# Substitutions in a minibinder against a YdeI/OmpD-like protein

The target is the bacteriocin resistance YdeI/OmpD-like protein from Verrucomicrobiales.

Target sequence: MPDRVVEFQSSAFPKYPNENEDLVNDNCWGKRLAEYVNEHLPEHGVPTNGILCEDWGWLVYLENADFSMFIGCGVMDEGDEDDQDGEASDDDPSKYAMPPSAQPRLPKGVNEFIMFVNAEPGFLKRLFRKVNTAPAVERAEQALKDMMAAAPGMFQSVKWRDTSPK

Starting binder sequence: PPPNGRPYAEDEPVPLHIVFRLAVLASKFPVRDPEGRRRIIERLRAYGIPESKIRRVIEALLRDESGSLKSVFHILRRILA

Predicted structure:
């Protein structure tokens, strides 16, 4: 099954002023995006069942009878440093050694996000027989495409990245 | 971690949420710094990534000019996913 990821730019899903209260990692946010997906993906045929913060971003639970599924939501790049400039930690020495990025910065207020579909077959099904998750994953990917197409002002520069054919 | 606690096989794809988590971790530590490189390698090993793929990841990260999360994620995705 090819793993696919979608990237897009948006000013519609800024970090909440108090989002850090919910986060595992302050730099791994995206609650507004996850809430949007949770609310609107069902309009495109894929029921959702809430959101959860992880140490890499937010996930949106999908309702599926056969195995667990979620949409992963993460932040890839930020237009400007937030008002809380990343705090230095003893476990993050790279902030002092990294050269400045050579890439152009995103405009103020515009962030780059990532979304992807994850499917996790049950332990016994995985152990004794392969479970075909592809149809459910493809339905979820199509629902994401439809949701994004319905709101083009909120989802700009949309790019889907496939894995290599093989 | 892999489904049965074993390392990933050479042809076994790593799930995207794990690849993204690894990219977040790796983007915090510059691979050109020996301590940063050690931490990245340690984390890849802890997730059961084969040594041949770890070497490929480190070599690709060393060639990467930007060091951004986006660049690191796509490097890891191409090799691991």

All structures and binding effects here are computed, not measured, and would need experiments to confirm them.

## P13I and F20P

Upon substitution with P13I and F20P, the complex is predicted to form far less readily. In the starting design, binder Phe20 extends from helix 1 onto a hydrophobic patch made of target Trp56, Gly74, Met76 and Ile114, while Pro13 sits in a binder loop with no lasting contact. The mutant cannot be placed reliably on the target.

Proline removes the aromatic ring and lacks the backbone NH that a helix uses for hydrogen bonding. That makes F20P the likelier cause, though the two changes are not tested separately. The starting design remains the template, the best design so far and the one on which the next mutant is built.

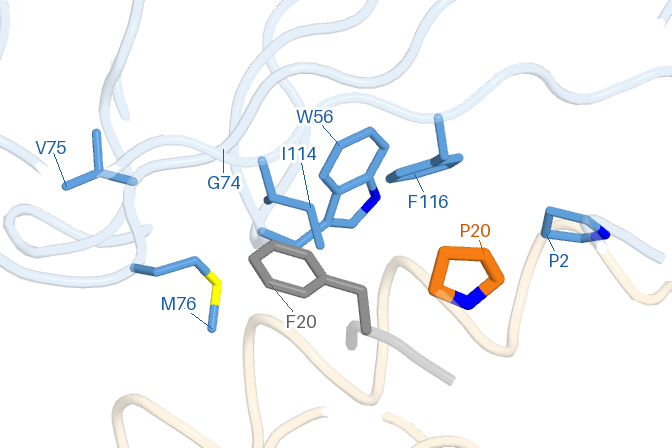
F20P, with the old side chain in gray, the new one in orange, and target residues including Trp56, Met76 and Ile114 in blue. In every panel, a dashed line is a polar contact in that particular model; the discussion ignores those that don't recur across predictions.

## R77L

Following R77L, the binder is expected to bind more tightly. Arg77, on binder helix 4, hydrogen bonds to the backbone of target Asp162, but it also holds a positive charge close to target Arg161. Leucine gives up the hydrogen bond and rests against target Val5 and Thr163.

Relief from repulsion, together with the new nonpolar contact, probably outweighs the lost bond. R77L becomes part of the template.

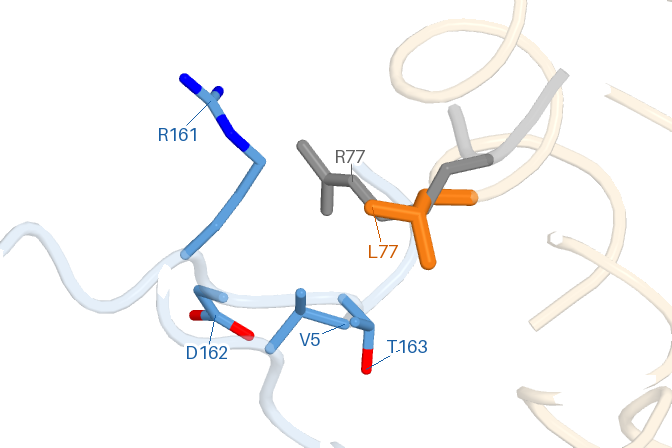
R77L beside target Val5, Arg161, Asp162 and Thr163.

## D33H

Relative to the template, D33H makes the modelled interaction neither stronger nor weaker. Asp33, in a binder loop, only grazes target Tyr96, whereas histidine settles against it. Two rings can make a favorable pair, but this contact seems to contribute little, and the template keeps its aspartate.

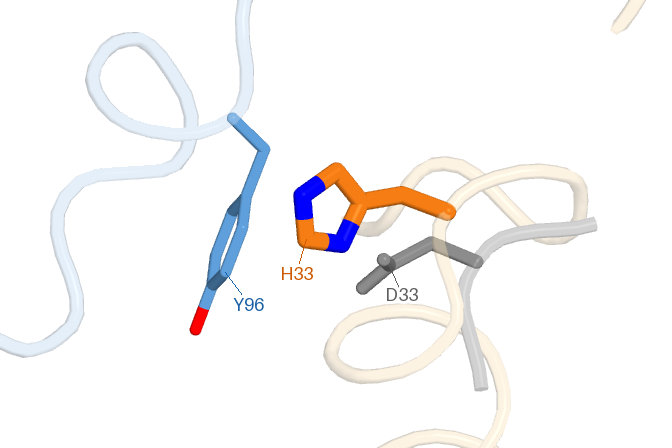
D33H beside target Tyr96.

## S68T

With S68T in place, the binder is predicted to roughly match the template. Binder loop residue Ser68 touches target Gln103, and threonine, with its extra methyl group, has no consistent partner. Losing the contact at no clear cost suggests that it carries little of the interface. S68T is not kept.

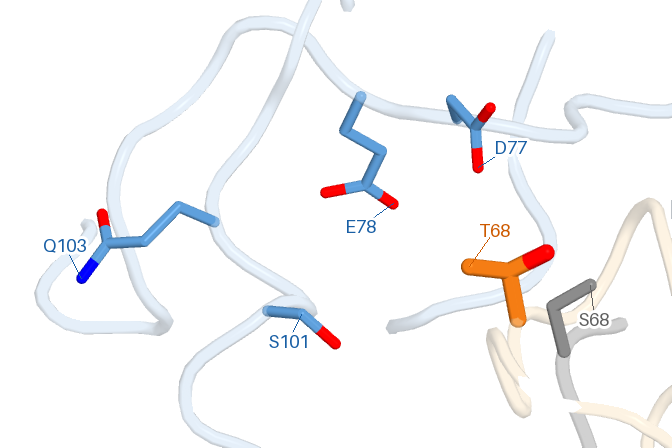
S68T with target Asp77, Glu78, Ser101 and Gln103.

## E12Q and L77S

Upon introducing E12Q and L77S, the complex is computed to form less readily. Binder loop residue Glu12 forms a salt bridge with target Arg126, which neutral glutamine loses. On helix 4, serine at position 77 still meets target Thr163 but no longer reaches target Val5 as leucine does.

Either loss could matter. The second fits the idea from R77L that this spot suits a sizeable nonpolar side chain. The template is unchanged.

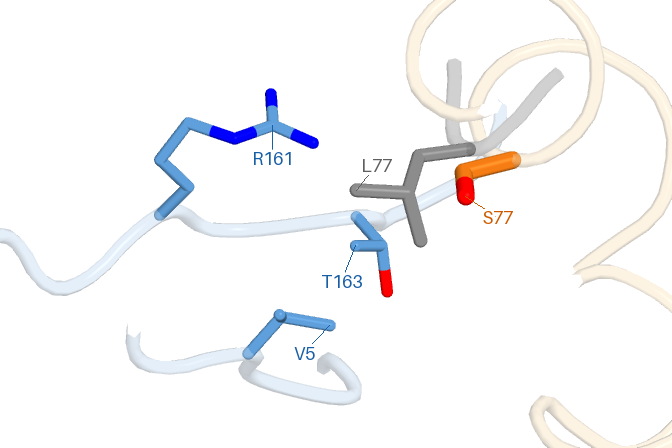
L77S with target Val5, Arg161 and Thr163.

## L16Y

Following L16Y, the binder is expected to bind about as tightly as the template. Leu16, on binder helix 1, lies against target Val5 and Phe116. Tyrosine keeps both, extends to target Asp3 and Arg4, and hydrogen bonds to their backbone.

The binder also shifts on the target, so accommodating the larger ring may offset what the new bonds offer. The template retains Leu16.

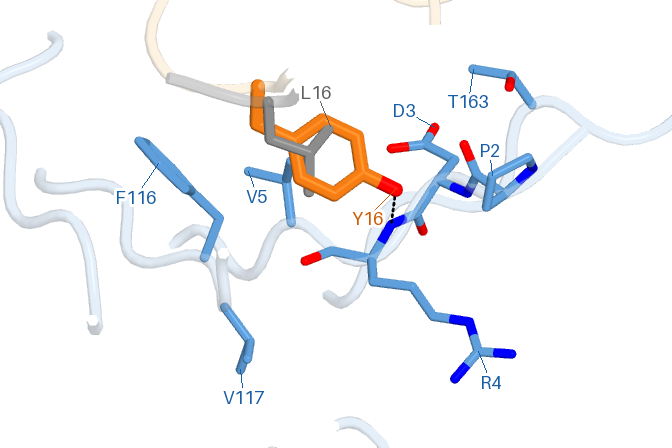
L16Y among target residues including Asp3, Arg4, Val5 and Phe116.

## F29Y and E65P

Relative to the template, F29Y and E65P make the predicted interaction stronger. Both lie in binder loops. Phe29 brushes target Asp91 and Tyr96, tyrosine there holds no lasting contact, and position 65 has none before or after.

The contacts do not explain the gain. Proline might stiffen the loop ahead of helix 4, and removing a glutamate might help against an acidic target, but neither substitution can be credited alone. Both join R77L in the template.

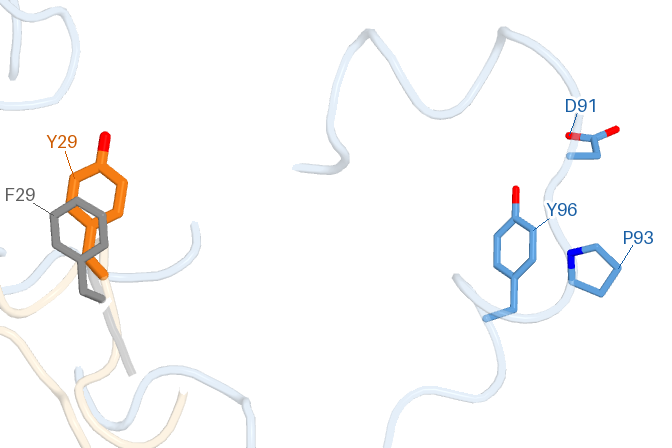
F29Y with target Asp91, Pro93 and Tyr96.

## L16V, F20Y and L69R

With L16V, F20Y and L69R in place, the binder is predicted to underperform the template. On binder helix 1, Val16 keeps target Val5 and Phe116 while exchanging Arg4 for Asp3. Binder Tyr20 occupies the same hydrophobic patch as phenylalanine and adds a hydrogen bond to the backbone of target Val75. On helix 4, binder Arg69 touches target Met76, as leucine does, and bonds to the backbone of target Asn27 and Val75. Elsewhere, binder Arg6 comes near the like charge of target Arg126.

Polar groups must shed water to enter a hydrophobic interface, and the new hydrogen bonds may not repay that cost. The smaller valine may also fill its site less well. None of the three is kept.

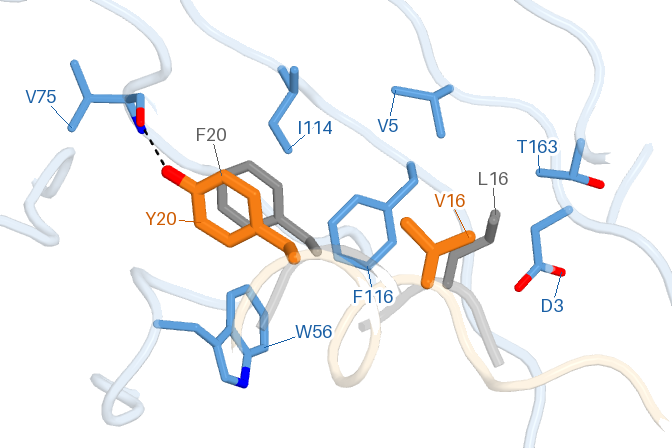
F20Y and L16V with target residues including Val5, Trp56, Val75 and Phe116.

## D64S and H74R

Upon substitution with D64S and H74R, the modelled complex forms less readily. Binder loop position 64 has no regular partner in either form. His74, on binder helix 4, lies against target Glu7 and Arg161 and hydrogen bonds to both. Arginine makes a salt bridge with that glutamate but brings its positive charge next to target Arg161. Binder Arg21 also gains a salt bridge with target Glu54.

A largely neutral histidine may suit this pair of opposite charges better, although D64S could also contribute. Both substitutions are dropped.

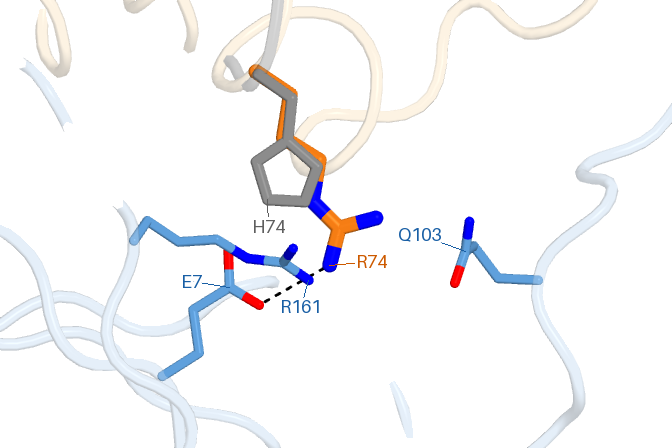
H74R with target Glu7, Gln103 and Arg161.

## R21S

Following R21S, predicted binding is about as tight as the template's. Arg21, on binder helix 1, lies along target Asp55 and Trp56 and forms a salt bridge with the aspartate. Serine keeps only the tryptophan contact. Meanwhile, binder His17 gains packing against target Asn118, and binder His74 loses its packing against target Glu7.

The salt bridge appears dispensable, perhaps because water competes well for both charges. Arg21 stays in the template.

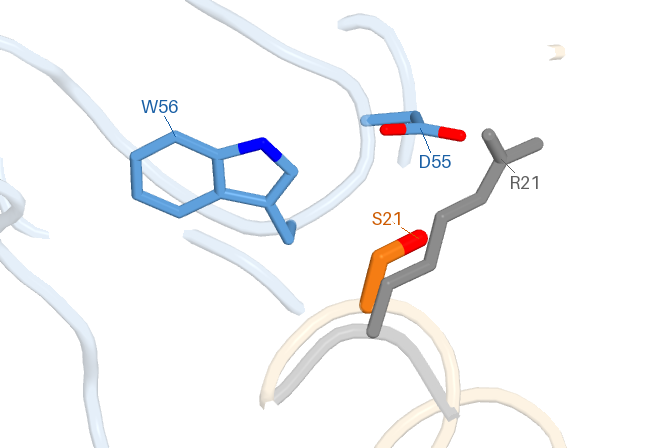
R21S beside target Asp55 and Trp56.

## L16W, F20M and K70M

Relative to the template, L16W, F20M and K70M make the computed interaction far weaker. In the template, binder Leu16 meets target Arg4, Val5 and Phe116, and binder Phe20 covers target Trp56, Gly74 and Ile114. Lys70, on binder helix 4, touches target Met76 and forms a salt bridge with target Glu112.

The mutant has no dependable bound arrangement, so its contacts cannot be read. Plausibly, a bulky tryptophan next to a flexible methionine spoils the fit of helix 1 just as helix 4 loses a charge pair. The template stands.

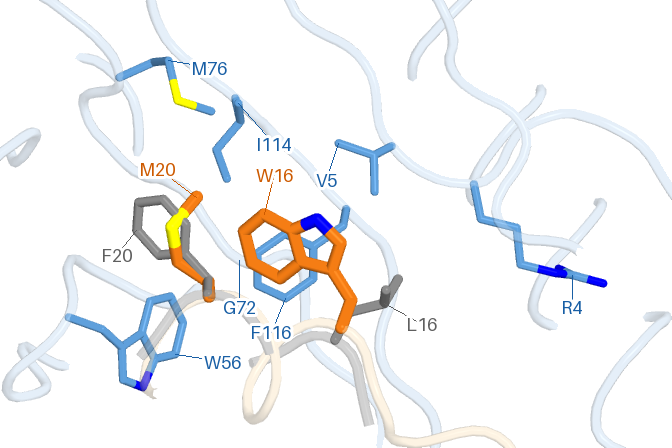
L16W and F20M overlaid on the template's pose, with target residues including Val5, Trp56, Ile114 and Phe116.

## F20Y, L69W and A81Q

With F20Y, L69W and A81Q in place, the binder is predicted to fall far short of the template. Beforehand, binder Phe20 sits in its hydrophobic patch, binder Leu69 leans on target Met76, and the binder's last residue, Ala81, skims target Thr163. Afterward, no convincing placement on the target emerges.

An added hydroxyl and a large indole ring could crowd the surface around target Met76. Every mutant that replaces binder Phe20 has fared worse, although each carries other substitutions too. These three are discarded.

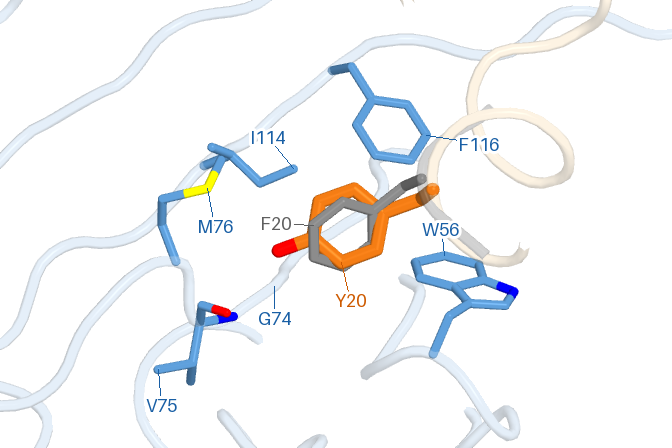
F20Y overlaid on the template's pose, with target residues including Trp56, Gly74, Met76 and Ile114.

## V24I and D33H

Upon introducing V24I and D33H, the complex is expected to form about as readily as before. Val24, on binder helix 1, touches target Cys28, and the longer isoleucine also reaches target Trp56. Binder His33 again meets target Tyr96, where the aspartate has no lasting contact. The binder shifts, and its Phe20 picks up target Met76.

This extra packing brings no clear benefit, so the template stays as it is.

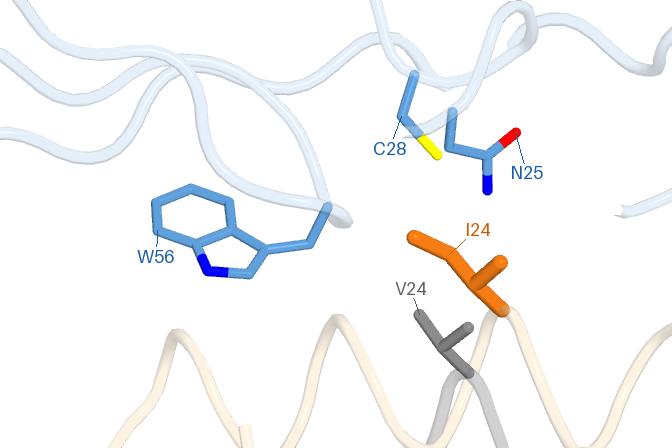
V24I with target Asn25, Cys28 and Trp56.

## V24I, D33H and R43I

Following V24I, D33H and R43I, the binder is predicted to bind more tightly. Binder Ile24 again adds target Trp56 to its contact with Cys28, but this time binder His33 has no steady partner. Binder Leu16 trades target Arg4 for Asp3. Position 43, on binder helix 2, makes no sustained contact as either arginine or isoleucine.

R43I is the only difference from the previous mutant, so it appears to tip the balance in this combination. The contacts do not show why; an effect on the binder's own helix packing is one possibility. All three substitutions enter the template.

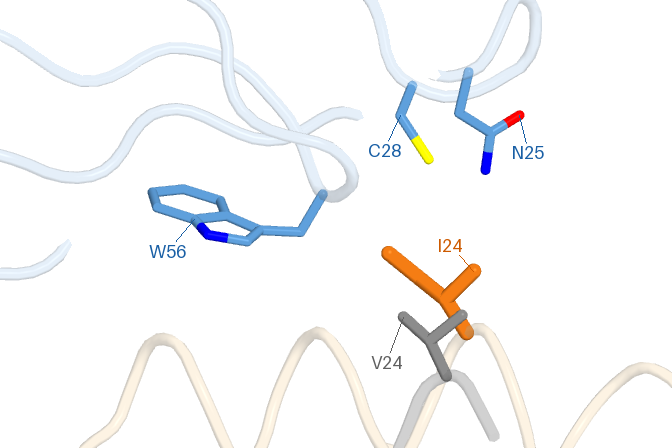
V24I in the triple mutant, with target Asn25, Cys28 and Trp56.

## R6Q

Relative to the template, R6Q leaves the modelled interaction essentially unchanged. Neither arginine nor glutamine at this binder loop position engages the target consistently. Binder Arg6 approaches target Arg126 in one earlier mutant, but here there seems to be little repulsion to relieve. R6Q is not carried forward.

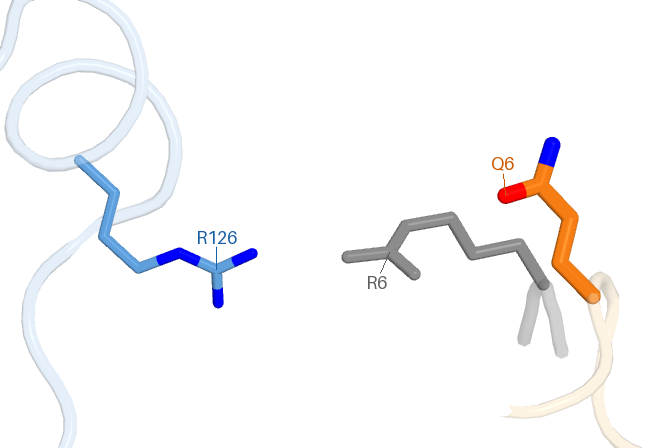
R6Q with target Arg126.

## H17N and K70L

With H17N and K70L in place, the binder is computed to perform about as well as the template. His17, on binder helix 1, nestles against target Trp56, Phe70 and Phe116 and hydrogen bonds to target Asn118. Asparagine preserves all of this and also packs against that residue, so its amide seems able to stand in for the ring.

Binder Leu70 keeps the lysine's contact with target Met76 but loses the salt bridge to target Glu112. Elsewhere, binder Glu12 pairs with target Arg126 and binder Tyr29 meets target Asp91, which may compensate. Neither substitution is kept.

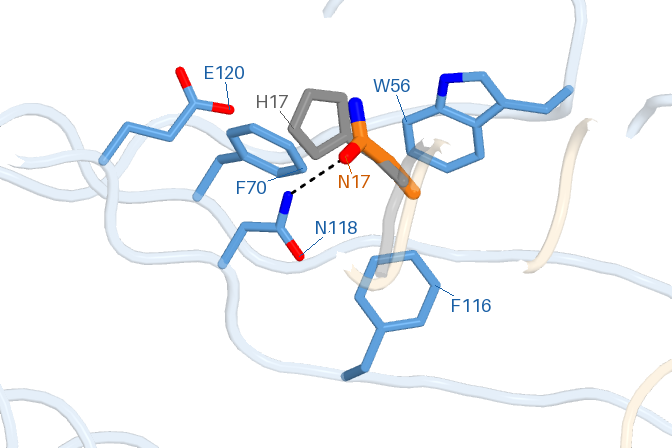
H17N with target Trp56, Phe70, Phe116, Asn118 and Glu120.

## The design with V24I, F29Y, D33H, R43I, E65P and R77L

The best design overall carries these six substitutions. It is predicted to bind far better than the starting design, and its interface is modelled with confidence.

Final binder sequence: PPPNGRPYAEDEPVPLHIVFRLAILASKYPVRHPEGRRRIIEILRAYGIPESKIRRVIEALLRDPSGSLKSVFHILLRILA

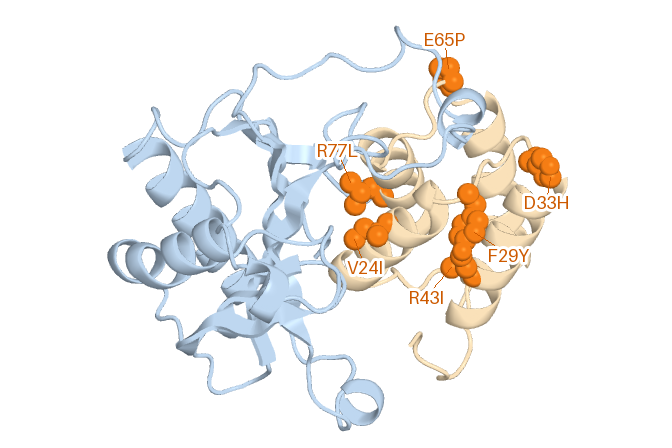
The whole final complex, with the target in pale blue, the binder in pale orange, and side chains that differ from the start as orange spheres.

## What this target wants from a binder

The predictions favor a largely hydrophobic face, formed by binder helices 1 and 4, laid across the target's strands. On helix 1, they favor phenylalanine at position 20, over target Trp56, Gly74, Met76 and Ile114. Leucine suffices at 16 against target Val5 and Phe116, with tyrosine tolerated. Position 17 suits a hydrogen bond partner for target Asn118, either histidine or asparagine, and 24 takes valine or isoleucine against target Cys28.

On helix 4, binder Leu69 and the unchanged Phe73 cover target Met76, with the ring also reaching target Val5 and Ile114. Binder His74 bridges target Glu7 and Arg161. The clearest single lesson is at binder position 77, where leucine against target Val5 and Thr163 is favored over arginine. The salt bridges from binder Arg21 and Lys70 look replaceable, while positions without direct contacts can still matter.

The predictions argue against proline at binder position 20, positive charge beside target Arg161, and combinations that put more polar or much bulkier side chains at binder positions 16, 20 and 69, even when they add hydrogen bonds.